Side chains and predicted binding in a nanobody against UPF0235 protein COZ71_02650

The target is the bacterial UPF0235 protein COZ71_02650, or possibly one domain of it.

Target sequence: MKTLYLNIKLQPSASKNEIVGQEGQFIRVRVQSPPVDGKANKALINLLAKELGVKKAQVSIISGQTSRMKRVQVQVEDGA

Starting nanobody (VHH) sequence: EVQLVESGGGLVQPGGSLRLSCAASGFTSSIKTMGWFRQAPGQEREFVALIRSLIDYTDYSDSAKGRFTISRDNAKNTVYLQMNSLKPEDTGVYFCAASTRIRLGRRAGDLAYWGQGTQVTVSS

Co-folded model of the target and the binder:
């Protein structure tokens, strides 16, 4: 099991869900979900899991739950 | 659409070195994962090495670690595999593979685009 850390700059309430690209040390991500009741965070986790080909349970926001600037932890199985 | 063309394969003695190249063309700005798989006769394609954009994560099979180095020239949309200390067990067809997603897995099914392969033969 390996652990990866991603620095995310999240734009909620966007026209579509997408991983835009790199901006400095951040990966810019847009989600349609509004930034209320954890909806944008859940959308981020879902989008990252799909992009990375991992289960949602392997993706956690470890800091920045209420911030556009988030640190995300991803658990990766060895030998997969 | 993305097209991948491998080069650099050949015949080499055990202990020797080869450098494989994979040039990508088409919608190359969408490529986020590139790398190498290999296939010996009668076997399934085996993961060798993957390099990923956005997260600076490079991944090697156990047999490749310490002997092979994957690298990327973003300006040329080209990925290289430097293979050192080659063994007869490294013999096979080496395929370049790519995905438009970052993909952390090592399975052939995680890659959408494939080259035709280049033969590597390690024999005394």
């Amino acid at each position: 099991m390996k652990t990866l850390y991603l620095n995310i700059k999240l734009q909620p309430s966007a026209s579509k869900n997408e991983i835009v690209g790199q901006e400095g040390q951040f990966i810019r991500v847009r989600v349609q979900s509004p930034p209320v009741d954890g909806k944008a965070n859940k959308a981020l986790i879902n989008l990252l899991a799909k992009e990375l080909g991992v289960k949602k349970a392997q993706v956690s926001i470890i800091s920045g739950q209420t911030s556009r600037m988030k640190r995300v932890q991803v658990q990766v199985e060895d030998g997969a | 659409e993305v097209q991948l063309v491998e080069s650099g394969g050949g015949l080499v003695q055990p202990g020797g070195s080869l450098r494989l190249s994979c040039a990508a063309s088409g919608f190359t700005s969408s490529i986020k994962t590139m790398g190498w798989f290999r296939q010996a006769p009668g076997q399934e394609r085996e993961f060798v090495a993957l390099i990923r954009s956005l997260i600076d994560y490079t991944d090697y099979s156990d047999s490749a670690k310490g002997r092979f180095t994957i690298s990327r020239d973003n300006a040329k949309n080209t990925v290289y595999l430097q293979m050192n200390s080659l063994k007869p067990e490294d013999t096979g067809v080496y395929f370049c593979a790519a995905s438009t997603r970052i993909r952390l897995g090592r399975r052939a099914g995680d890659l959408a685009y494939w080259g035709q392969g280049t033969q590597v033969t390690v024999s005394s």

The site on the target combines strand residues K2, L4, L6, I19 to Q22, I27 and V76, helix residues E51 and L52, and loop residues G53, V54, G79 and A80. The nanobody meets it mainly through its CDR2 and CDR3 loops. Numbering is sequential along each chain and follows no antibody scheme.

Both the structures and the binding outcomes are a computer model's predictions, not measurements. Each round applies its edits to the running best nanobody and compares the result with it.

Round 1. Q: Is predicted binding impaired by L104W?
A: Yes, severely. In CDR3, the binder's L104 nestles against target L4, L52 and V76, and its backbone hydrogen-bonds to that of L52. With tryptophan, the model finds no reliable binding pose. The double ring is probably too large for this hydrophobic patch.

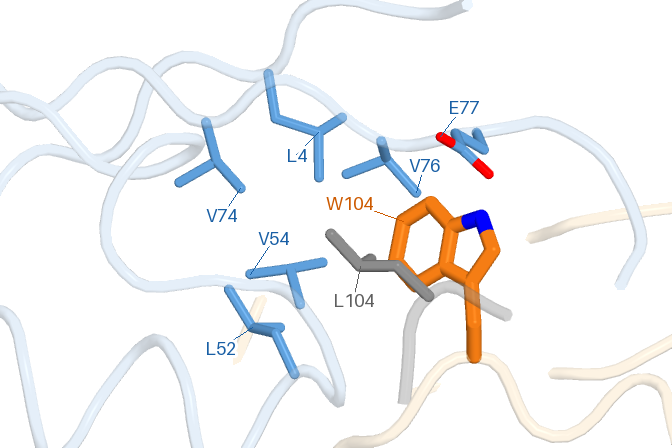
L104W is shown near target L4, L52 and V76, with the old side chain gray, the new one orange and target residues blue. Throughout, dashed lines are the polar contacts of just the one model drawn; the description keeps to bonds found in a majority of the models.

Round 2. Q: Which tag fits the prediction for R52Y/D56G: better, worse or tie?
A: Better, and it becomes the running best. Neither original CDR2 residue has a steady target contact, nor does the new Y52, but G56 makes a backbone hydrogen bond to target Q22. Elsewhere, binder I55 gains contact with target I27, binder K32 loses its salt bridge to target E51, and binder R101 eases away from the similarly charged target K50. The interface seems to resettle, though neither edit can be credited alone.

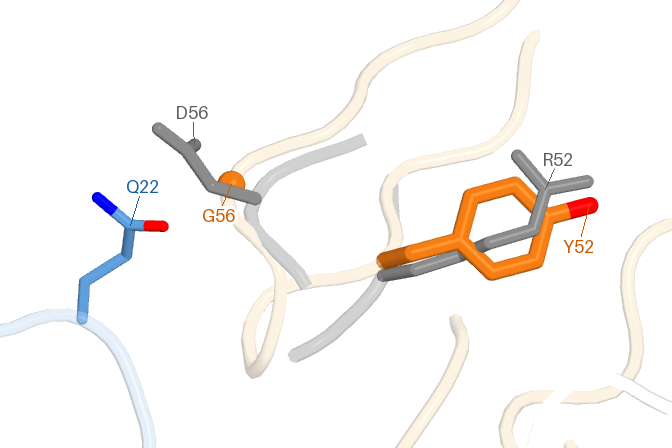
R52Y/D56G is shown with target Q22, the old binder overlaid on the new pose.

Round 3. Q: What is the call on S53R/R103W: keep, cut or indifferent?
A: Cut; predicted binding worsens sharply. Binder S53 in CDR2 only grazes target Q22, while R103 in CDR3 shares a backbone hydrogen bond with target E51. The variant cannot be placed with confidence. Either bulky replacement could be disturbing its loop.

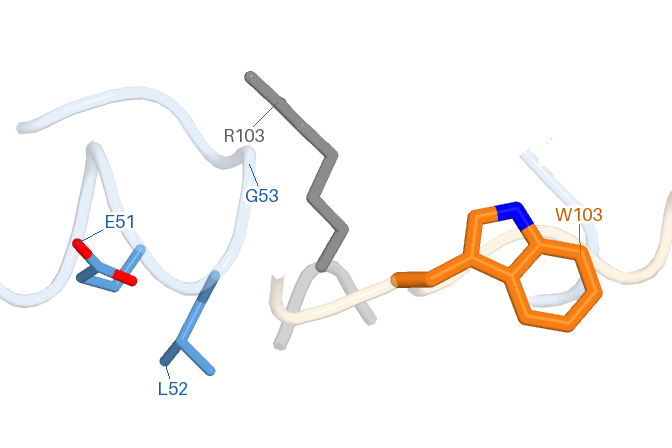
R103W is shown beside target E51, L52 and G53.

Round 4. Q: Does D59W impair modelled binding?
A: Yes, greatly. Binder D59 in CDR2 forms a salt bridge with target K2. Tryptophan instead lies against target K2 and V76, while binder R106 leaves the like charge of K2 and meets target D78. These new contacts look helpful and do not explain the drop; the added bulk or the missing negative charge may outweigh them.

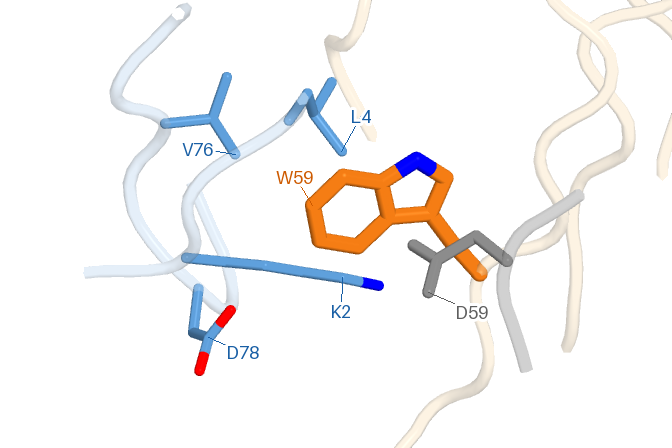
D59W is shown with target K2, L4, V76 and D78.

Round 5. Q: Is K32D/R107F predicted to be better, worse or a tie?
A: Worse. Neither binder position, 32 in CDR1 or 107 in CDR3, holds a steady target contact before or after, though binder I55 loses touch with target I27. The pair removes two positive charges and adds a negative one, but the contacts offer no clear cause.

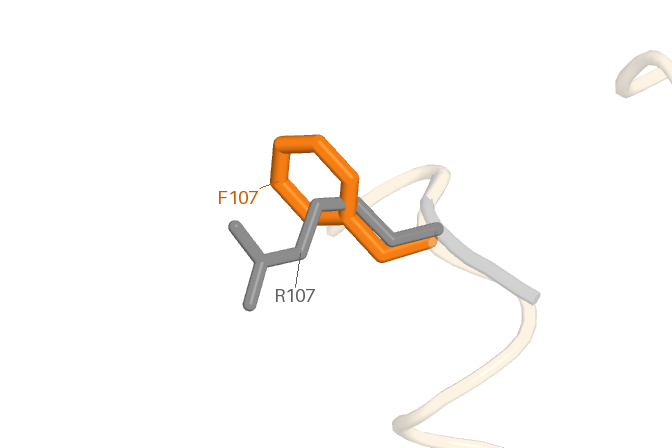
R107F is shown with the old binder overlaid on the new pose and no target residue near enough to draw.

Round 6. Q: Keep, cut or indifferent for R103T?
A: Cut; computed binding falls steeply. Binder R103 bonds to target E51 backbone to backbone, which threonine could in principle do too, yet no trustworthy pose emerges. Arginine's long, charged side chain may support the CDR3 conformation in a way the contacts do not show.

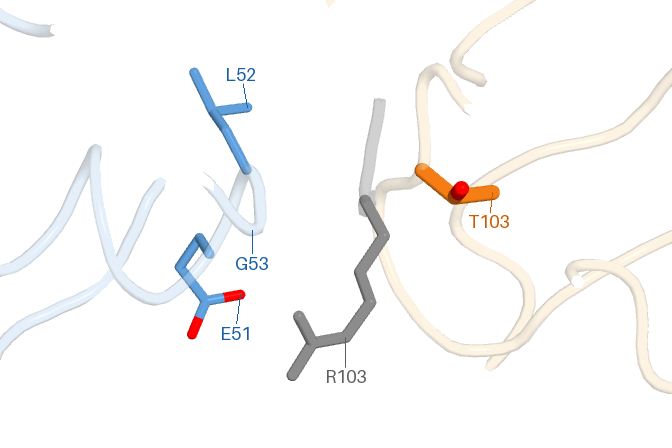
R103T is overlaid on the earlier pose, beside target E51, L52 and G53.

Round 7. Q: Is binding expected to suffer with L104Q?
A: Yes, badly. Leucine's packing against target L52 and V76 gives way to a complex the model cannot settle. Glutamine is much nearer leucine's size than tryptophan is, but its amide is polar. This suggests that the patch needs hydrophobic character as well as fit.

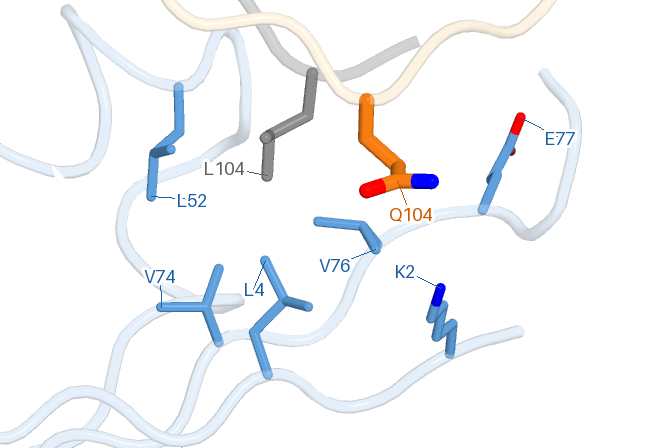
L104Q is shown among target residues including L4, L52 and V76.

Round 8. Q: How does the model tag R107G: better, worse or tie?
A: Tie, so the running best stays. Neither arginine nor glycine steadily touches the target from this CDR3 position. Binder I55 loses target I27, binder D59 loses its salt bridge to target K2, and binder R106 moves away from that same lysine. Since the first two losses are tolerated here, they are unlikely to be the whole explanation for rounds 5 and 4, respectively.

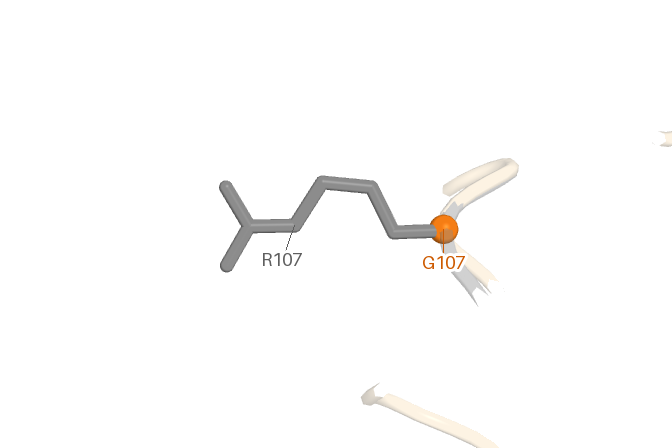
R107G is shown with the old binder overlaid on the new pose and no target residue within drawing range.

Round 9. Q: Give me a call on K32N/L54Y: keep, cut or indifferent?
A: Cut; predicted binding is much weaker. Binder position 32 has no steady contact either way. In CDR2, L54 rests on target G21, whereas tyrosine only brushes target Q22 and I27. Leucine may fit the shallow surface over a glycine better than a ring does, although the two edits are not separated.

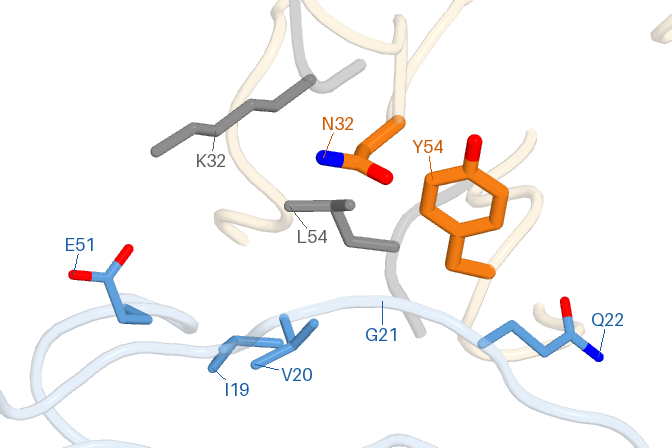
K32N/L54Y is shown with target I19, V20, G21, Q22 and E51.

Round 10. Q: Is computed binding impaired by L104Y?
A: Yes, heavily. The snug contact of binder L104 with target L52 and V76 is replaced by no dependable pose. Two large aromatics and a polar amide now fare alike, which points to a need for a compact, nonpolar side chain.

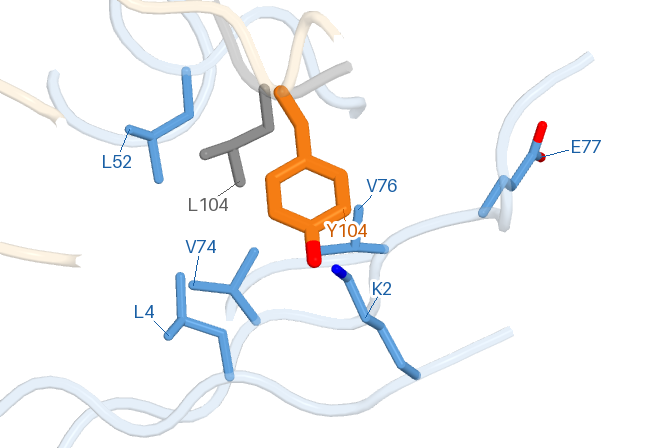
L104Y is overlaid on the earlier pose, near target L4, L52 and V76.

Round 11. Q: Better, worse or tie for G56N?
A: A predicted tie, and glycine stays. The backbone hydrogen bond from binder G56 to target Q22 fades to a light touch with asparagine. Apparently neither that bond nor glycine's flexibility is essential to the gain in round 2.

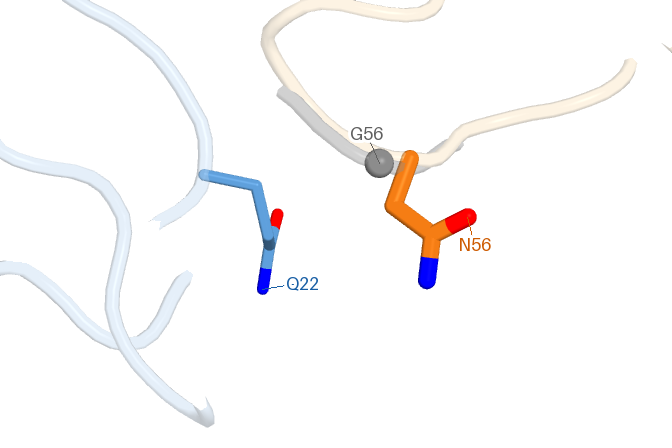
G56N is shown beside target Q22.

Round 12. Q: Is L54T/I55Y one to keep, one to cut, or indifferent?
A: Cut; modelled binding worsens greatly. Binder L54 covers target G21, and its CDR2 neighbour I55 sits against target L6 and I27. With a smaller polar residue at one position and a large ring at the other, the model cannot place the nanobody reliably. The hydrophobic fit to the strands is probably spoiled, by either edit or both.

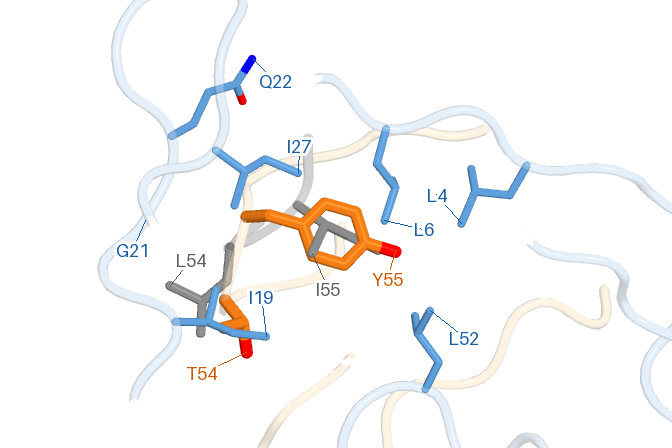
L54T/I55Y is shown among target residues including L6, I19, G21 and I27.

Round 13. Q: Does Y57N impair predicted binding?
A: Yes, by a wide margin. Binder Y57 in CDR2 does two jobs, lying against target L4 and hydrogen-bonding to target K2. Asparagine yields no convincing pose. It can form hydrogen bonds, but likely lacks the reach and packing surface of the ring.

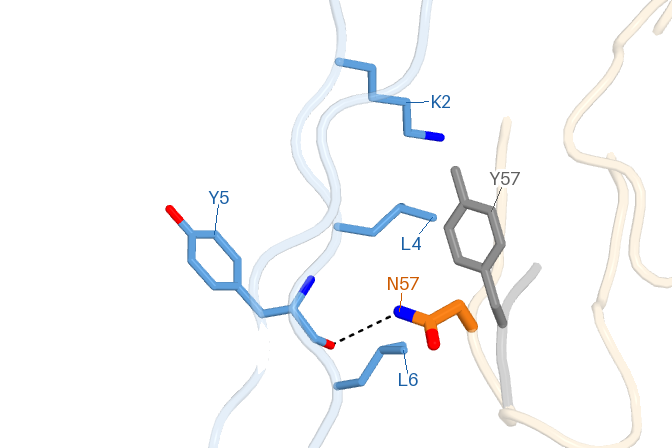
Y57N is shown with target K2, L4, Y5 and L6.

Round 14. Q: Which tag goes on Y57D: better, worse or tie?
A: Far worse, in the prediction. Aspartate might seem a natural partner for target K2, but the pose again becomes uncertain. Like asparagine, it is short and polar, so the shared problem is plausibly the loss of the ring that covers target L4.

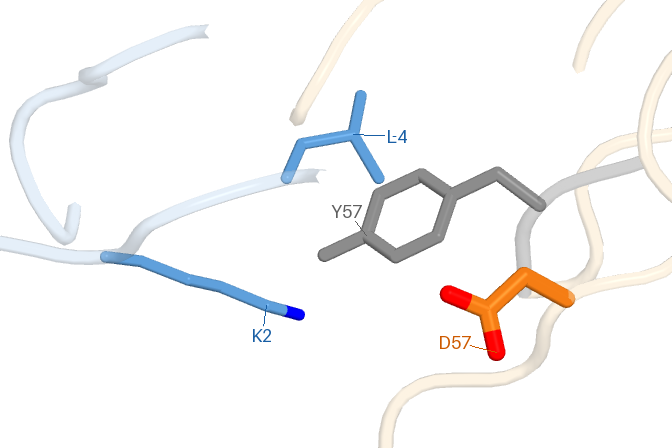
Y57D is shown with target K2 and L4.

Round 15. Q: What call does R103I get: keep, cut or indifferent?
A: Cut; expected binding drops sharply. Where binder R103 pairs its backbone with target E51, isoleucine leaves no well-defined complex. Isoleucine and threonine both branch next to the backbone and both lack arginine's charge, so either feature could be what unsettles CDR3.

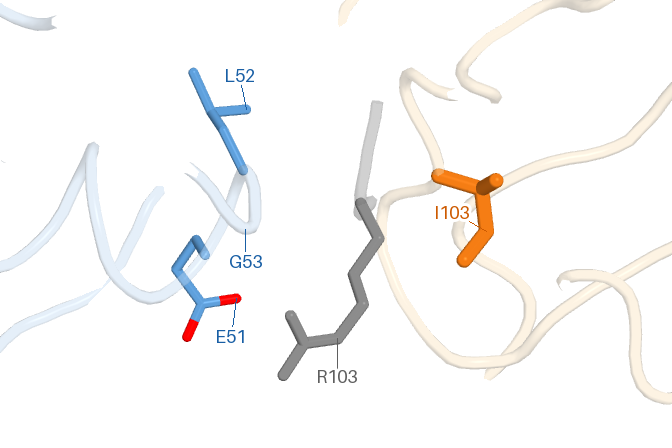
R103I is overlaid on the earlier pose, beside target E51, L52 and G53.

Round 16. Q: Is modelled binding impaired by R101T?
A: Not at all; it is predicted to be enhanced, and this becomes the running best. Binder R101 in CDR3 just skims target K50, while threonine makes no steady contact. With no new contact to explain it, the gain may come from removing a positive charge near a lysine.

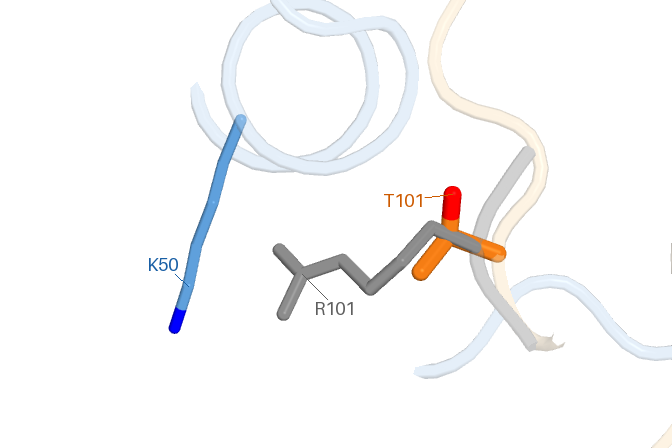
R101T is shown beside target K50.

Round 17. Q: Does R103S/R106N come out better, worse or tied?
A: Much worse, as computed. Binder R103 bonds to the backbone of target E51 and leans on target G53, while binder R106, also in CDR3, sits near the like charge of target K2. Any relief of that repulsion is hidden, because the variant has no reliable pose. Earlier rounds make the loss of R103 the likelier cause, but R106N is not tested alone.

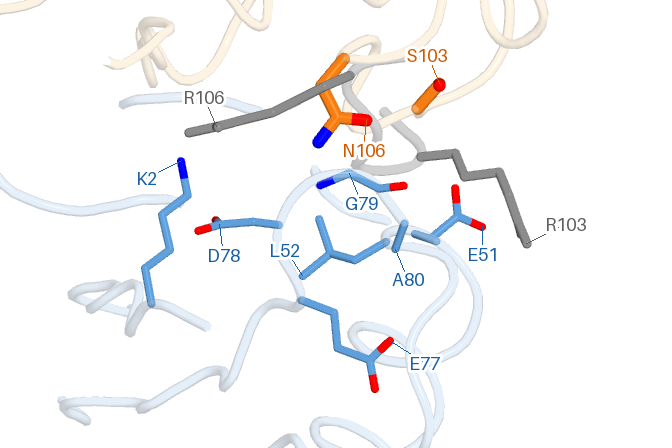
R103S/R106N is overlaid on the earlier pose, near target K2, E51, L52 and E77 to A80.

Round 18. Q: Give me a call on D110N: keep, cut or indifferent?
A: Keep; predicted binding improves, giving a new running best. Binder D110 in CDR3 has no steady target contact, and asparagine lightly touches target A80. So faint a contact explains little. Removing a negative charge may help near the end of the target chain, which carries the acidic E77 and D78.

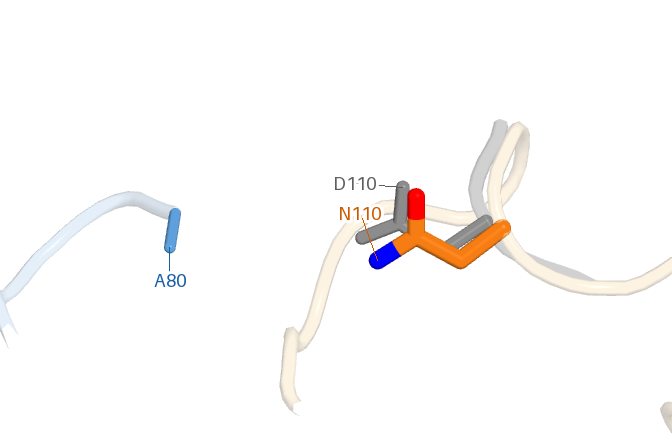
D110N is shown beside target A80.

The overall best design carries R52Y/D56G/R101T/D110N. Its predicted binding is far better than the start's, and its interface is modelled with confidence.

Final sequence: EVQLVESGGGLVQPGGSLRLSCAASGFTSSIKTMGWFRQAPGQEREFVALIYSLIGYTDYSDSAKGRFTISRDNAKNTVYLQMNSLKPEDTGVYFCAASTTIRLGRRAGNLAYWGQGTQVTVSS

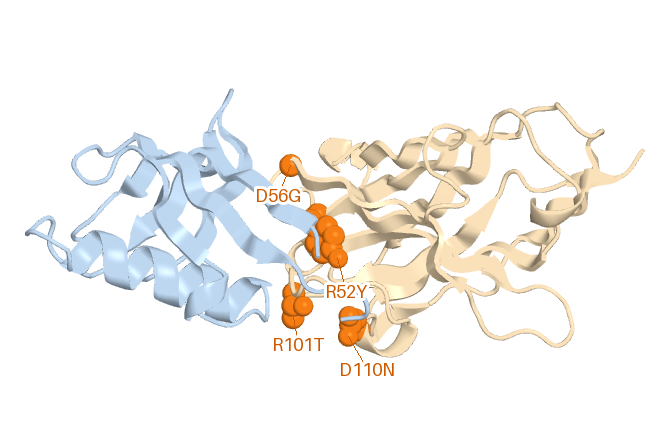
The whole final complex is shown with the target pale blue, the binder pale orange and the R52Y/D56G/R101T/D110N side chains as orange spheres.

What, then, does this target want from a binder? In CDR2, the predictions favor aliphatic side chains at 54 and 55, on the evidence of paired edits: leucine over target I19 and G21, and isoleucine against target L6 and I27, with both backbones bonding to target Q22. They favor tyrosine at 57, reaching target L4 and K2, and aspartate over tryptophan at 59, opposite K2.

In CDR3, they favor arginine at 103 and a compact, hydrophobic leucine at 104. These residues pair their backbones with target E51 and L52, and the leucine fits against target L52 and V76. Binder I102 also lies against target E51 and L52, and binder R106 and R107 meet target A80, although 102 is never varied, 106 is never varied alone and 107 tolerates glycine.

At the rim, the predictions favor neutral polar residues at binder positions 101 and 110, and tyrosine at 52 together with glycine or asparagine at 56. They weigh against putting large rings in place of the aliphatic anchors, putting polar side chains at 104 or short polar ones at 57, and replacing R103 on the assumption that a backbone bond makes its side chain dispensable.